The target is a protein of the N-acetyltransferase family from the Terrabacteria group, or possibly one domain of it. Its binding site spans a helix, nearby strands and the surrounding loops, and is approached by an 81-residue helical minibinder.

Target sequence: MTNDIEQVLILPATLADWPDIERVYRQGIRTGEATFELESDVPDGVTWFGGKLPGLVFKGVGENGRFLGWVALSPVSRRRAYAGVAEVSVYVETAVRHQGIGQQLLTHIITASENANIWTLQASIFPENIASLRLHLKQGFRIVGIRYKLAQLHGIWRNVLLLERRSHIIY

Starting binder sequence: SAELRRSYNRVFRGALDLIEIEGLSDETAQSLVRILRNDDNIDPELIARGIAALRRVIATSDDPDLVAEARALLAKLESKQ

The two are predicted to dock like this:
Amino acid sequence: MTNDIEQVLILPATLADWPDIERVYRQGIRTGEATFELESDVPDGVTWFGGKLPGLVFKGVGENGRFLGWVALSPVSRRRAYAGVAEVSVYVETAVRHQGIGQQLLTHIITASENANIWTLQASIFPENIASLRLHLKQGFRIVGIRYKLAQLHGIWRNVLLLERRSHIIY
Amino acid sequence: SAELRRSYNRVFRGALDLIEIEGLSDETAQSLVRILRNDDNIDPELIARGIAALRRVIATSDDPDLVAEARALLAKLESKQ
């Protein structure tokens, strides 16, 4: 059985997109497999965008104008030496997962990151999230290691898989 | 710990699945070797798949250091059959 891939348009996201970004982000939180953040921790849109690298938030939109998902880069440190190192987050609408949308979003942000002089992307995922693992490995991320019982989610200590992609262009 | 071992085995299975479906890339070969270097106490059901994947690394990789490590890991996994 082949996946039916909806034609996806990748566009810059703005604060006007926050209602859709928030909705899809909350879907991811509810899976218990995407993040340590709780729904009660989700900030307002101004605060959320303020935590992202400027110009490095994108949305996927379907042919009918439907919001399909988002991808964003966050800085990993305020130290100047790490200015080209960013963490990537990618979230896809639950109803359309496993249809190649995450791959298209991640492909786009990789290109955009290199255009913005970001030479390293990092991702932290739960080992249980096999779909995310496969997505990142397919996009050229390599496994750095498993961080043992890094933090708690709902009172349960969770391991975290650290993945990294080093740009082949910026060196 | 048993929980960390389960996490490594999930990741190992995921990497094997990708290699078998999409083929071997330099990045997935490096990840496979990294996983086994960190924890070679893999689930018995994955041993044969791990052996097959390491043989593919040895046969196709142009990286002599990676090939050498893959051969050492292959010997370890074969001893567990």
């Amino acid at each position: 059985m082949t996946n039916d891939i909806e034609q996806v348009l990748i566009l810059p996201a703005t604060l006007a997109d926050w209602p859709d970004i928030e909705r899809v982000y909350r879907q991811g939180i509810r899976t218990g497999e995407a993040t340590f953040e709780l729904e009660s921790d989700v900030p307002d849109g101004v605060t959320w965008f303020g935590g992202k690298l400027p110009g490095l938030v994108f949305k996927g939109v379907g042919e009918n104008g439907r919001f399909l998902g988002w991808v964003a880069l966050s800085p990993v440190s305020r130290r100047r030496a790490y200015a080209g190192v960013a963490e990537v987050s990618v979230y896809v609408e639950t109803a359309v997962r496993h249809q190649g949308i995450g791959q298209q979003l991640l492909t786009h942000i990789i290109t955009a990151s290199e255009n913005a002089n970001i030479w390293t992307l990092q991702a932290s995922i739960f080992p249980e999230n096999i779909a995310s693992l496969r997505l990142h490995l397919k996009q050229g991320f390599r496994i750095v290691g498993i961080r043992y019982k890094l933090a708690q989610l709902h009172g349960i200590w969770r391991n975290v898989l650290l993945l990294e992609r080093r740009s082949h262009i910026i060196y | 710990s048993a929980e960390l071992r389960r996490s490594y085995n999930r990741v190992f299975r995921g990497a094997l699945d990708l290699i078998e479906i999409e083929g071997l890339s330099d990045e997935t070969a490096q990840s496979l070797v990294r996983i086994l270097r960190n924890d070679d106490n893999i689930d018995p059901e994955l041993i044969a798949r791990g052996i097959a994947a390491l043989r593919r690394v040895i046969a196709t990789s142009d990286d002599p250091d990676l090939v050498a490590e893959a051969r050492a890991l292959l010997a370890k996994l074969e001893s567990k059959q």

The site combines nonpolar target residues, including P127, L133, L137, I143 and I146, with charged ones such as E128, R134, K138 and R142. The binder's first helix runs from target Y148 to K138, while its second meets the strand around target I143. All structures and binding effects described here are computed predictions, and none has been measured. Each round tests one replacement in the binder against the baseline, the best design up to that point.

Round 1 makes S7→T in the first helix and is predicted to weaken binding. The serine rests against target P127 and hydrogen-bonds to N159, whereas the threonine variant cannot be placed reliably on the target. Threonine keeps the hydroxyl, so its extra methyl group may be what fits poorly.

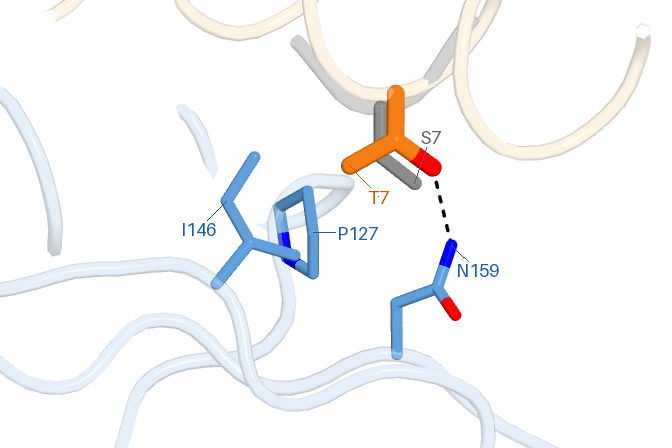
S7→T beside target P127, I146 and N159, with the old side chain in gray, the new one in orange and target residues in blue. Here and below, any dashes link polar atoms that lie close in one sampled model; only those that persist from model to model count as bonds in the text.

In round 2, Y8→V gives a predicted loss. The tyrosine, also in the first helix, lies against target I146, and with valine no dependable binding arrangement emerges. A short, branched side chain probably cannot cover the surface that the ring reaches.

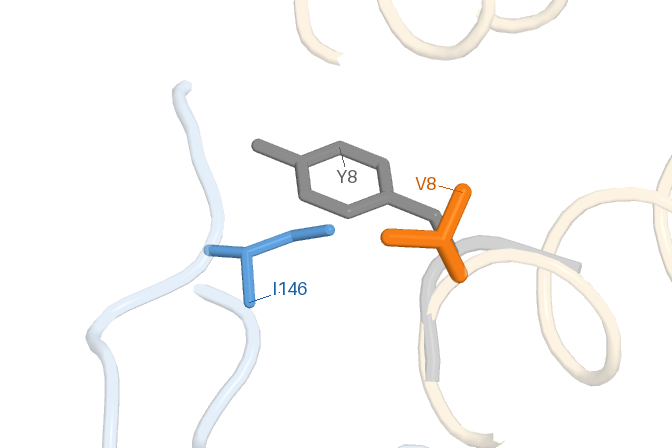
Y8→V shown with target I146.

Round 3 introduces S31→T in the second helix, and the predicted effect is negative. S31 sits against target I143 and hydrogen-bonds to its backbone. With threonine the binder's position becomes uncertain, suggesting that so close an approach to the strand leaves little room for a branch.

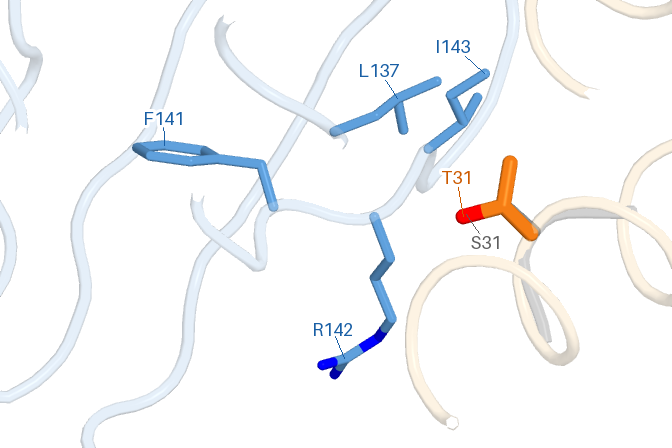
S31→T near target L137, F141, R142 and I143.

Y8→L, in round 4, is predicted to diminish binding. The tyrosine's contact with target I146 again gives way to a poorly defined complex. Leucine is longer than valine and better suited to a helix, so the shared loss points to a need for tyrosine's size, ring or hydroxyl.

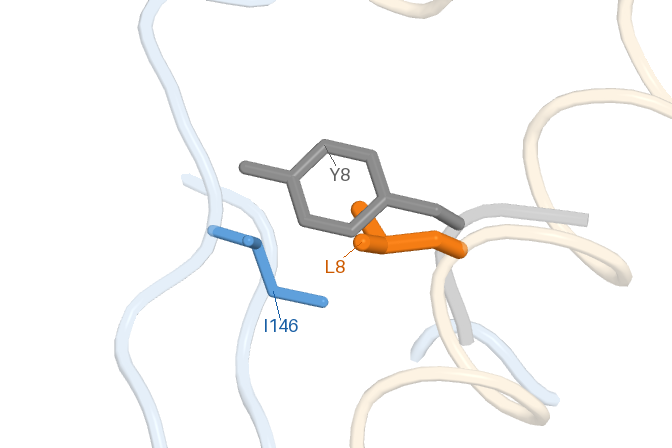
Y8→L shown with target I146.

Round 5 tests I21→L in the first helix and leaves predicted binding essentially unchanged. Isoleucine only grazes target R134, and leucine makes no lasting contact. Neither nonpolar side chain appears to offer much to the charged arginine, and the baseline keeps I21.

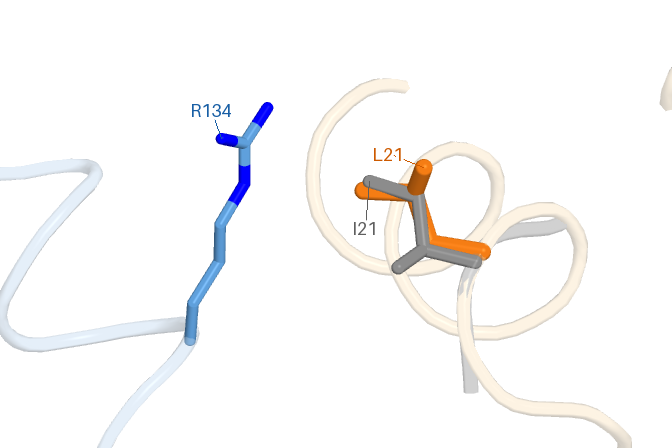
I21→L next to target R134.

In round 6, S1→Y at the binder's amino terminus has a neutral predicted effect. Serine touches and hydrogen-bonds to target Y148, which the new tyrosine merely brushes, while binder Y8 gains a hydrogen bond to the backbone of target I146. These changes may offset each other, and the replacement is not kept.

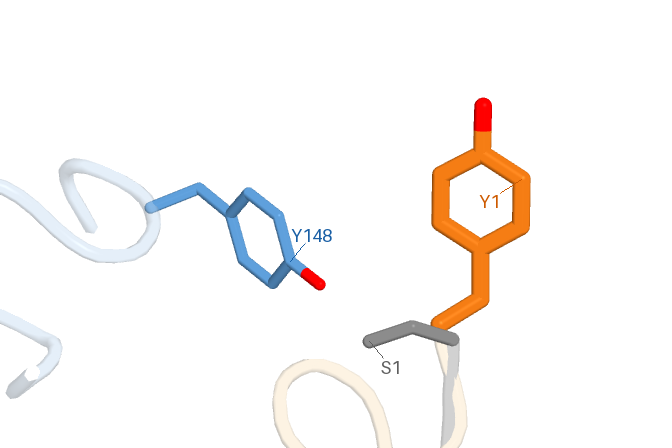
S1→Y beside target Y148.

Round 7, D65→E in the fourth helix, makes no appreciable difference to predicted binding. Neither acidic residue is in steady contact with the target. The hydrogen bond from binder Y8 to target I146 appears again, without evident benefit.

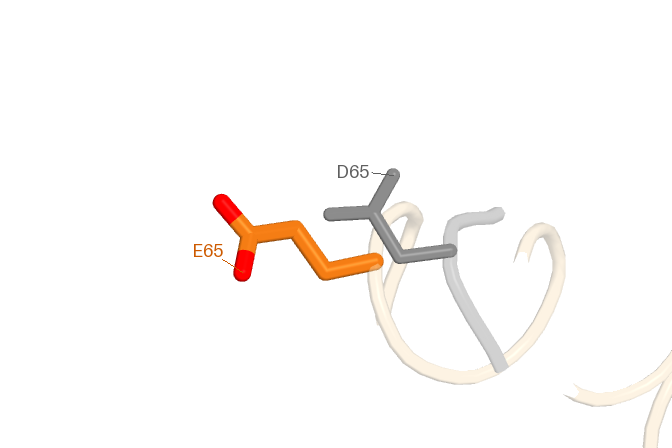
D65→E, with no target residue close enough to be drawn.

With R56→K in round 8, predicted binding stays about level. This third-helix position does not engage the target with either residue, and its positive charge is preserved. The starting design is still the baseline.

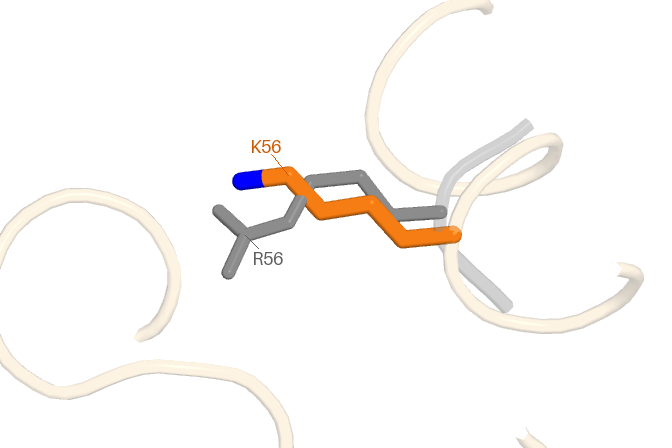
R56→K, with no target residue near enough to show.

Round 9 makes L18→F in the first helix and is predicted to strengthen binding. Leucine lies against L137 and K138 of the target helix, and phenylalanine keeps those contacts while also reaching R134. The broader ring plausibly covers more of the target leucine and the nonpolar stems of the basic side chains. Elsewhere, binder Y8 gains its hydrogen bond to target I146, and binder E22 loses its packing against target K138 but keeps their salt bridge. This variant becomes the baseline.

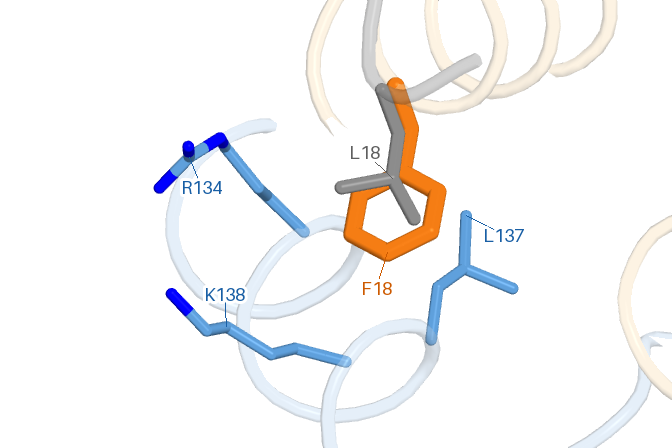
L18→F with target R134, L137 and K138.

In round 10, F18→Q produces a large predicted loss. Once the ring that covers target R134, L137 and K138 is gone, the binder has no reliable placement. A polar amide is presumably a poor partner for this patch of hydrocarbon surface.

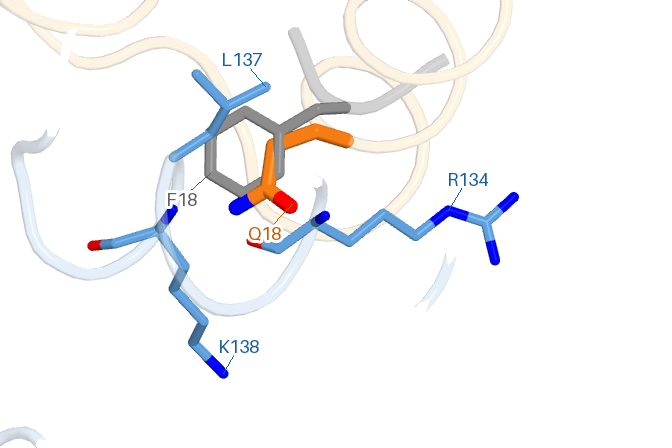
F18→Q with target R134, L137 and K138.

R10→G, in round 11, is predicted to weaken binding. From the first helix, arginine leans on target E128 and I130, whereas glycine retains only a faint touch on I130. The loss of side-chain packing is a likely cause, and glycine may also loosen the helix.

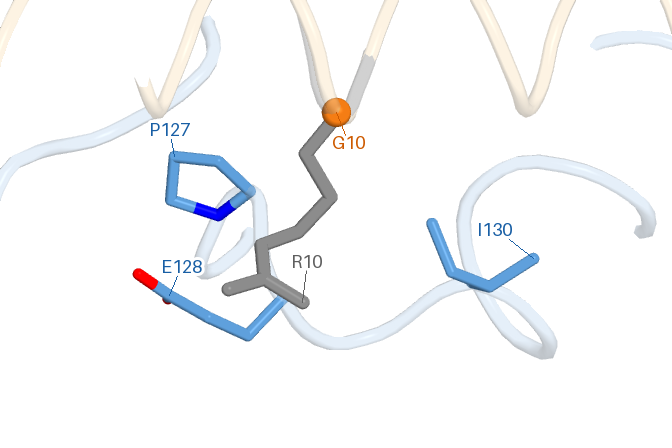
R10→G near target P127, E128 and I130.

Round 12 applies S31→T to the baseline carrying F18, and the predicted effect is strongly negative. As before, serine's close, hydrogen-bonded fit at target I143 gives way to an uncertain complex. The added packing at position 18 evidently does not make up for a disturbance at the strand.

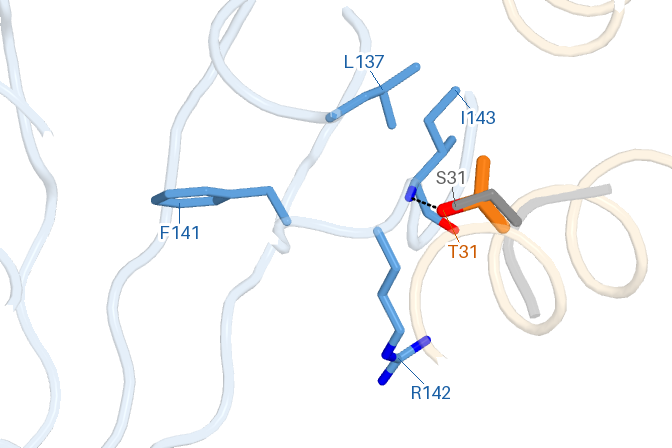
S31→T with target L137, F141, R142 and I143.

In round 13, I21→E is predicted to boost binding greatly. Where isoleucine hardly reaches target R134, glutamate forms a salt bridge with it. Since leucine here is neutral, complementary charge is the most likely explanation. The interface also shifts: binder V11 gains contact with target I146 and binder Q30 with target R142, while binder E3 loses a salt bridge to target K149, and the L4 packing and Y8 hydrogen bond at target I146 disappear. E21 joins F18 in the baseline.

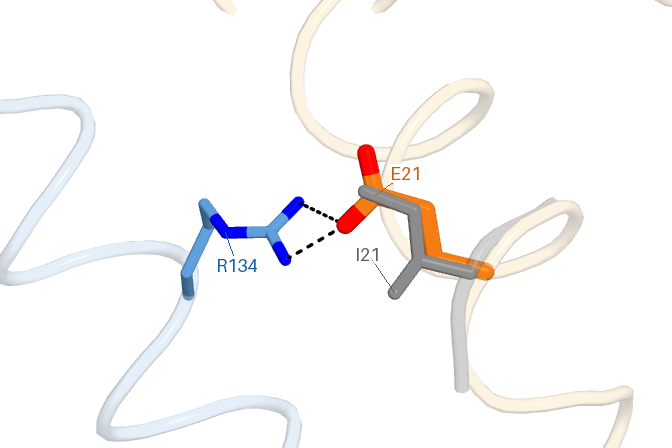
I21→E next to target R134.

Round 14 changes the adjacent residue, E22→Q, for a predicted loss. Glutamate forms a salt bridge with target K138, but glutamine holds no steady contact, and binder E27 also stops touching target R142. Because the side chains are similar in size, the negative charge appears to be what matters.

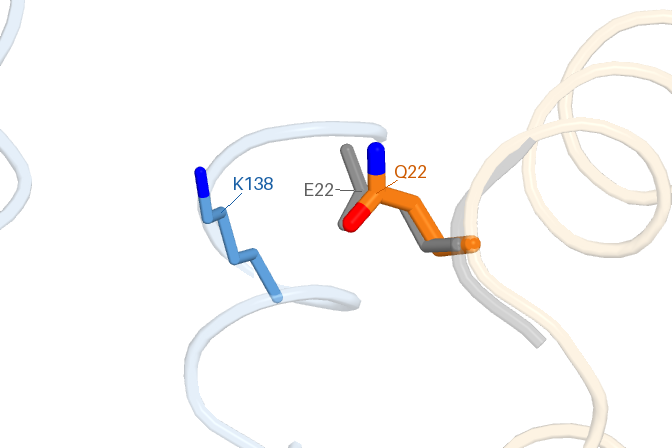
E22→Q next to target K138.

F18→G, in round 15, is predicted to diminish binding sharply. Glycine has no side chain to set against target R134, L137 and K138, and the model finds no convincing bound arrangement. An unfilled space and a more flexible helix could both contribute.

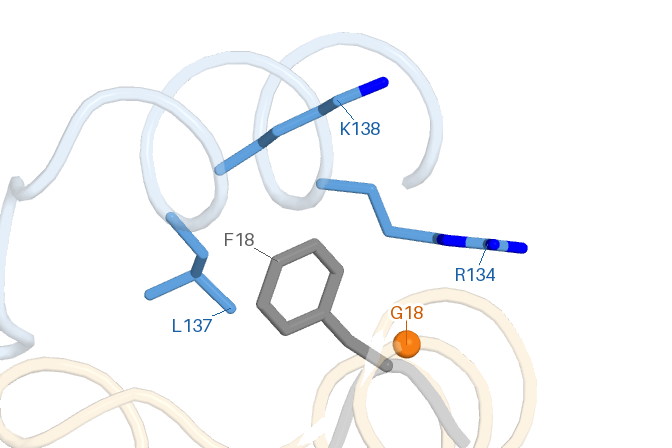
F18→G with target R134, L137 and K138.

Round 16 tests F18→Q with E21 now present, and the predicted loss is again large. The ring's packing on the target helix is removed, and the binder's placement becomes unreliable. The neighbouring salt bridges apparently cannot substitute for nonpolar contact here.

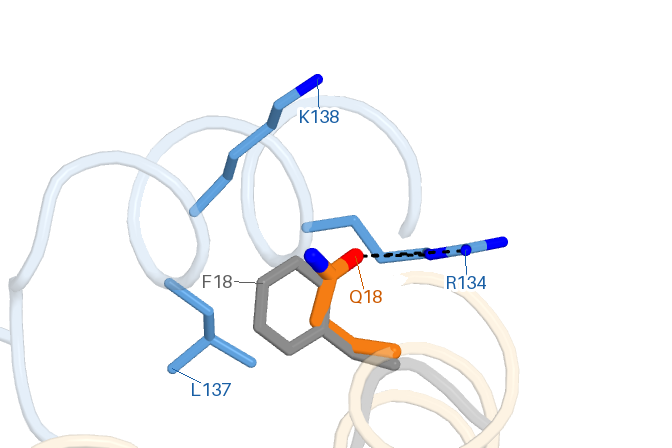
F18→Q beside target R134, L137 and K138.

In round 17, A15→L in the first helix brings a predicted gain. Alanine only skims target L133, L137 and I143, whereas leucine settles against L137 and I143. The longer side chain probably fills a hydrophobic space between the target's helix and strand. L15 is carried into the baseline.

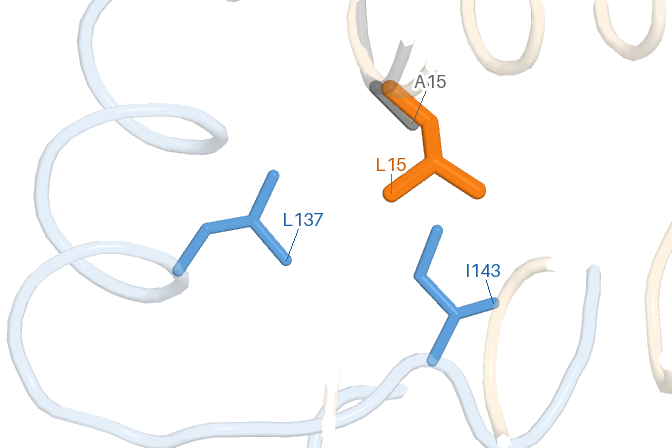
A15→L with target L137 and I143.

Round 18 makes I35→P in the second helix and is predicted to weaken binding. Proline keeps isoleucine's contact with target I143 and adds V144, but binder R34 loses its hydrogen bond to the V144 backbone. Proline lacks the amide hydrogen that supports a helix, so local distortion is plausible. That cost seems to outweigh both the added contact and the separation of R34 from the like-charged target R142.

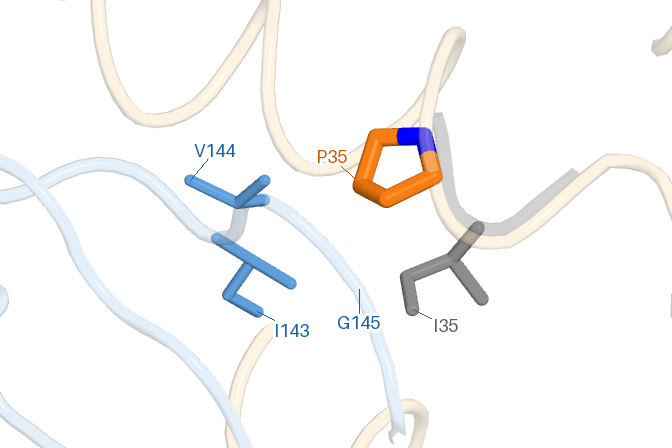
I35→P near target I143, V144 and G145.

The best design overall is that of round 17, A15→L + L18→F + I21→E. It shows a large predicted gain over the start, and its interface is modelled with confidence.

Final binder sequence: SAELRRSYNRVFRGLLDFIEEEGLSDETAQSLVRILRNDDNIDPELIARGIAALRRVIATSDDPDLVAEARALLAKLESKQ

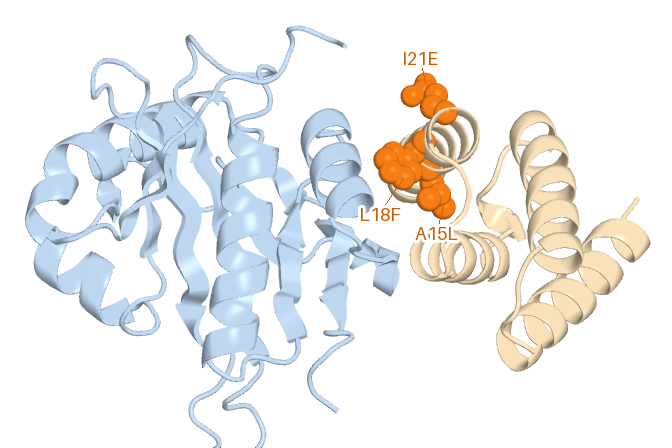
The whole final complex, with the target in pale blue, the binder in pale orange and the side chains that differ from the start as orange spheres.

The predictions favor a binder that covers the nonpolar surface around target L137 and I143 and pairs acidic residues with the basic side chains of the target helix. On the binder's first helix, this means leucine at position 15, an aromatic ring at 18 and glutamate at 21 facing target R134. Glutamate is also preferred to glutamine at 22, although its salt bridge to target K138 is not among the final model's contacts. Earlier in that helix, the predictions favor a small serine at 7 by target P127 and N159, tyrosine at 8 against I146, and a long arginine at 10 over E128 and I130. On the second helix they favor serine at 31 and isoleucine over proline at 35, with S31 and R34 hydrogen-bonded to the backbone of the target strand.

The replacements to avoid are threonine at 7 or 31, smaller aliphatic residues at 8, glycine at 10, proline at 35 and, especially, glutamine or glycine at 18. Tyrosine at position 1 and conservative exchanges away from the interface, at 56 and 65, offer no predicted advantage.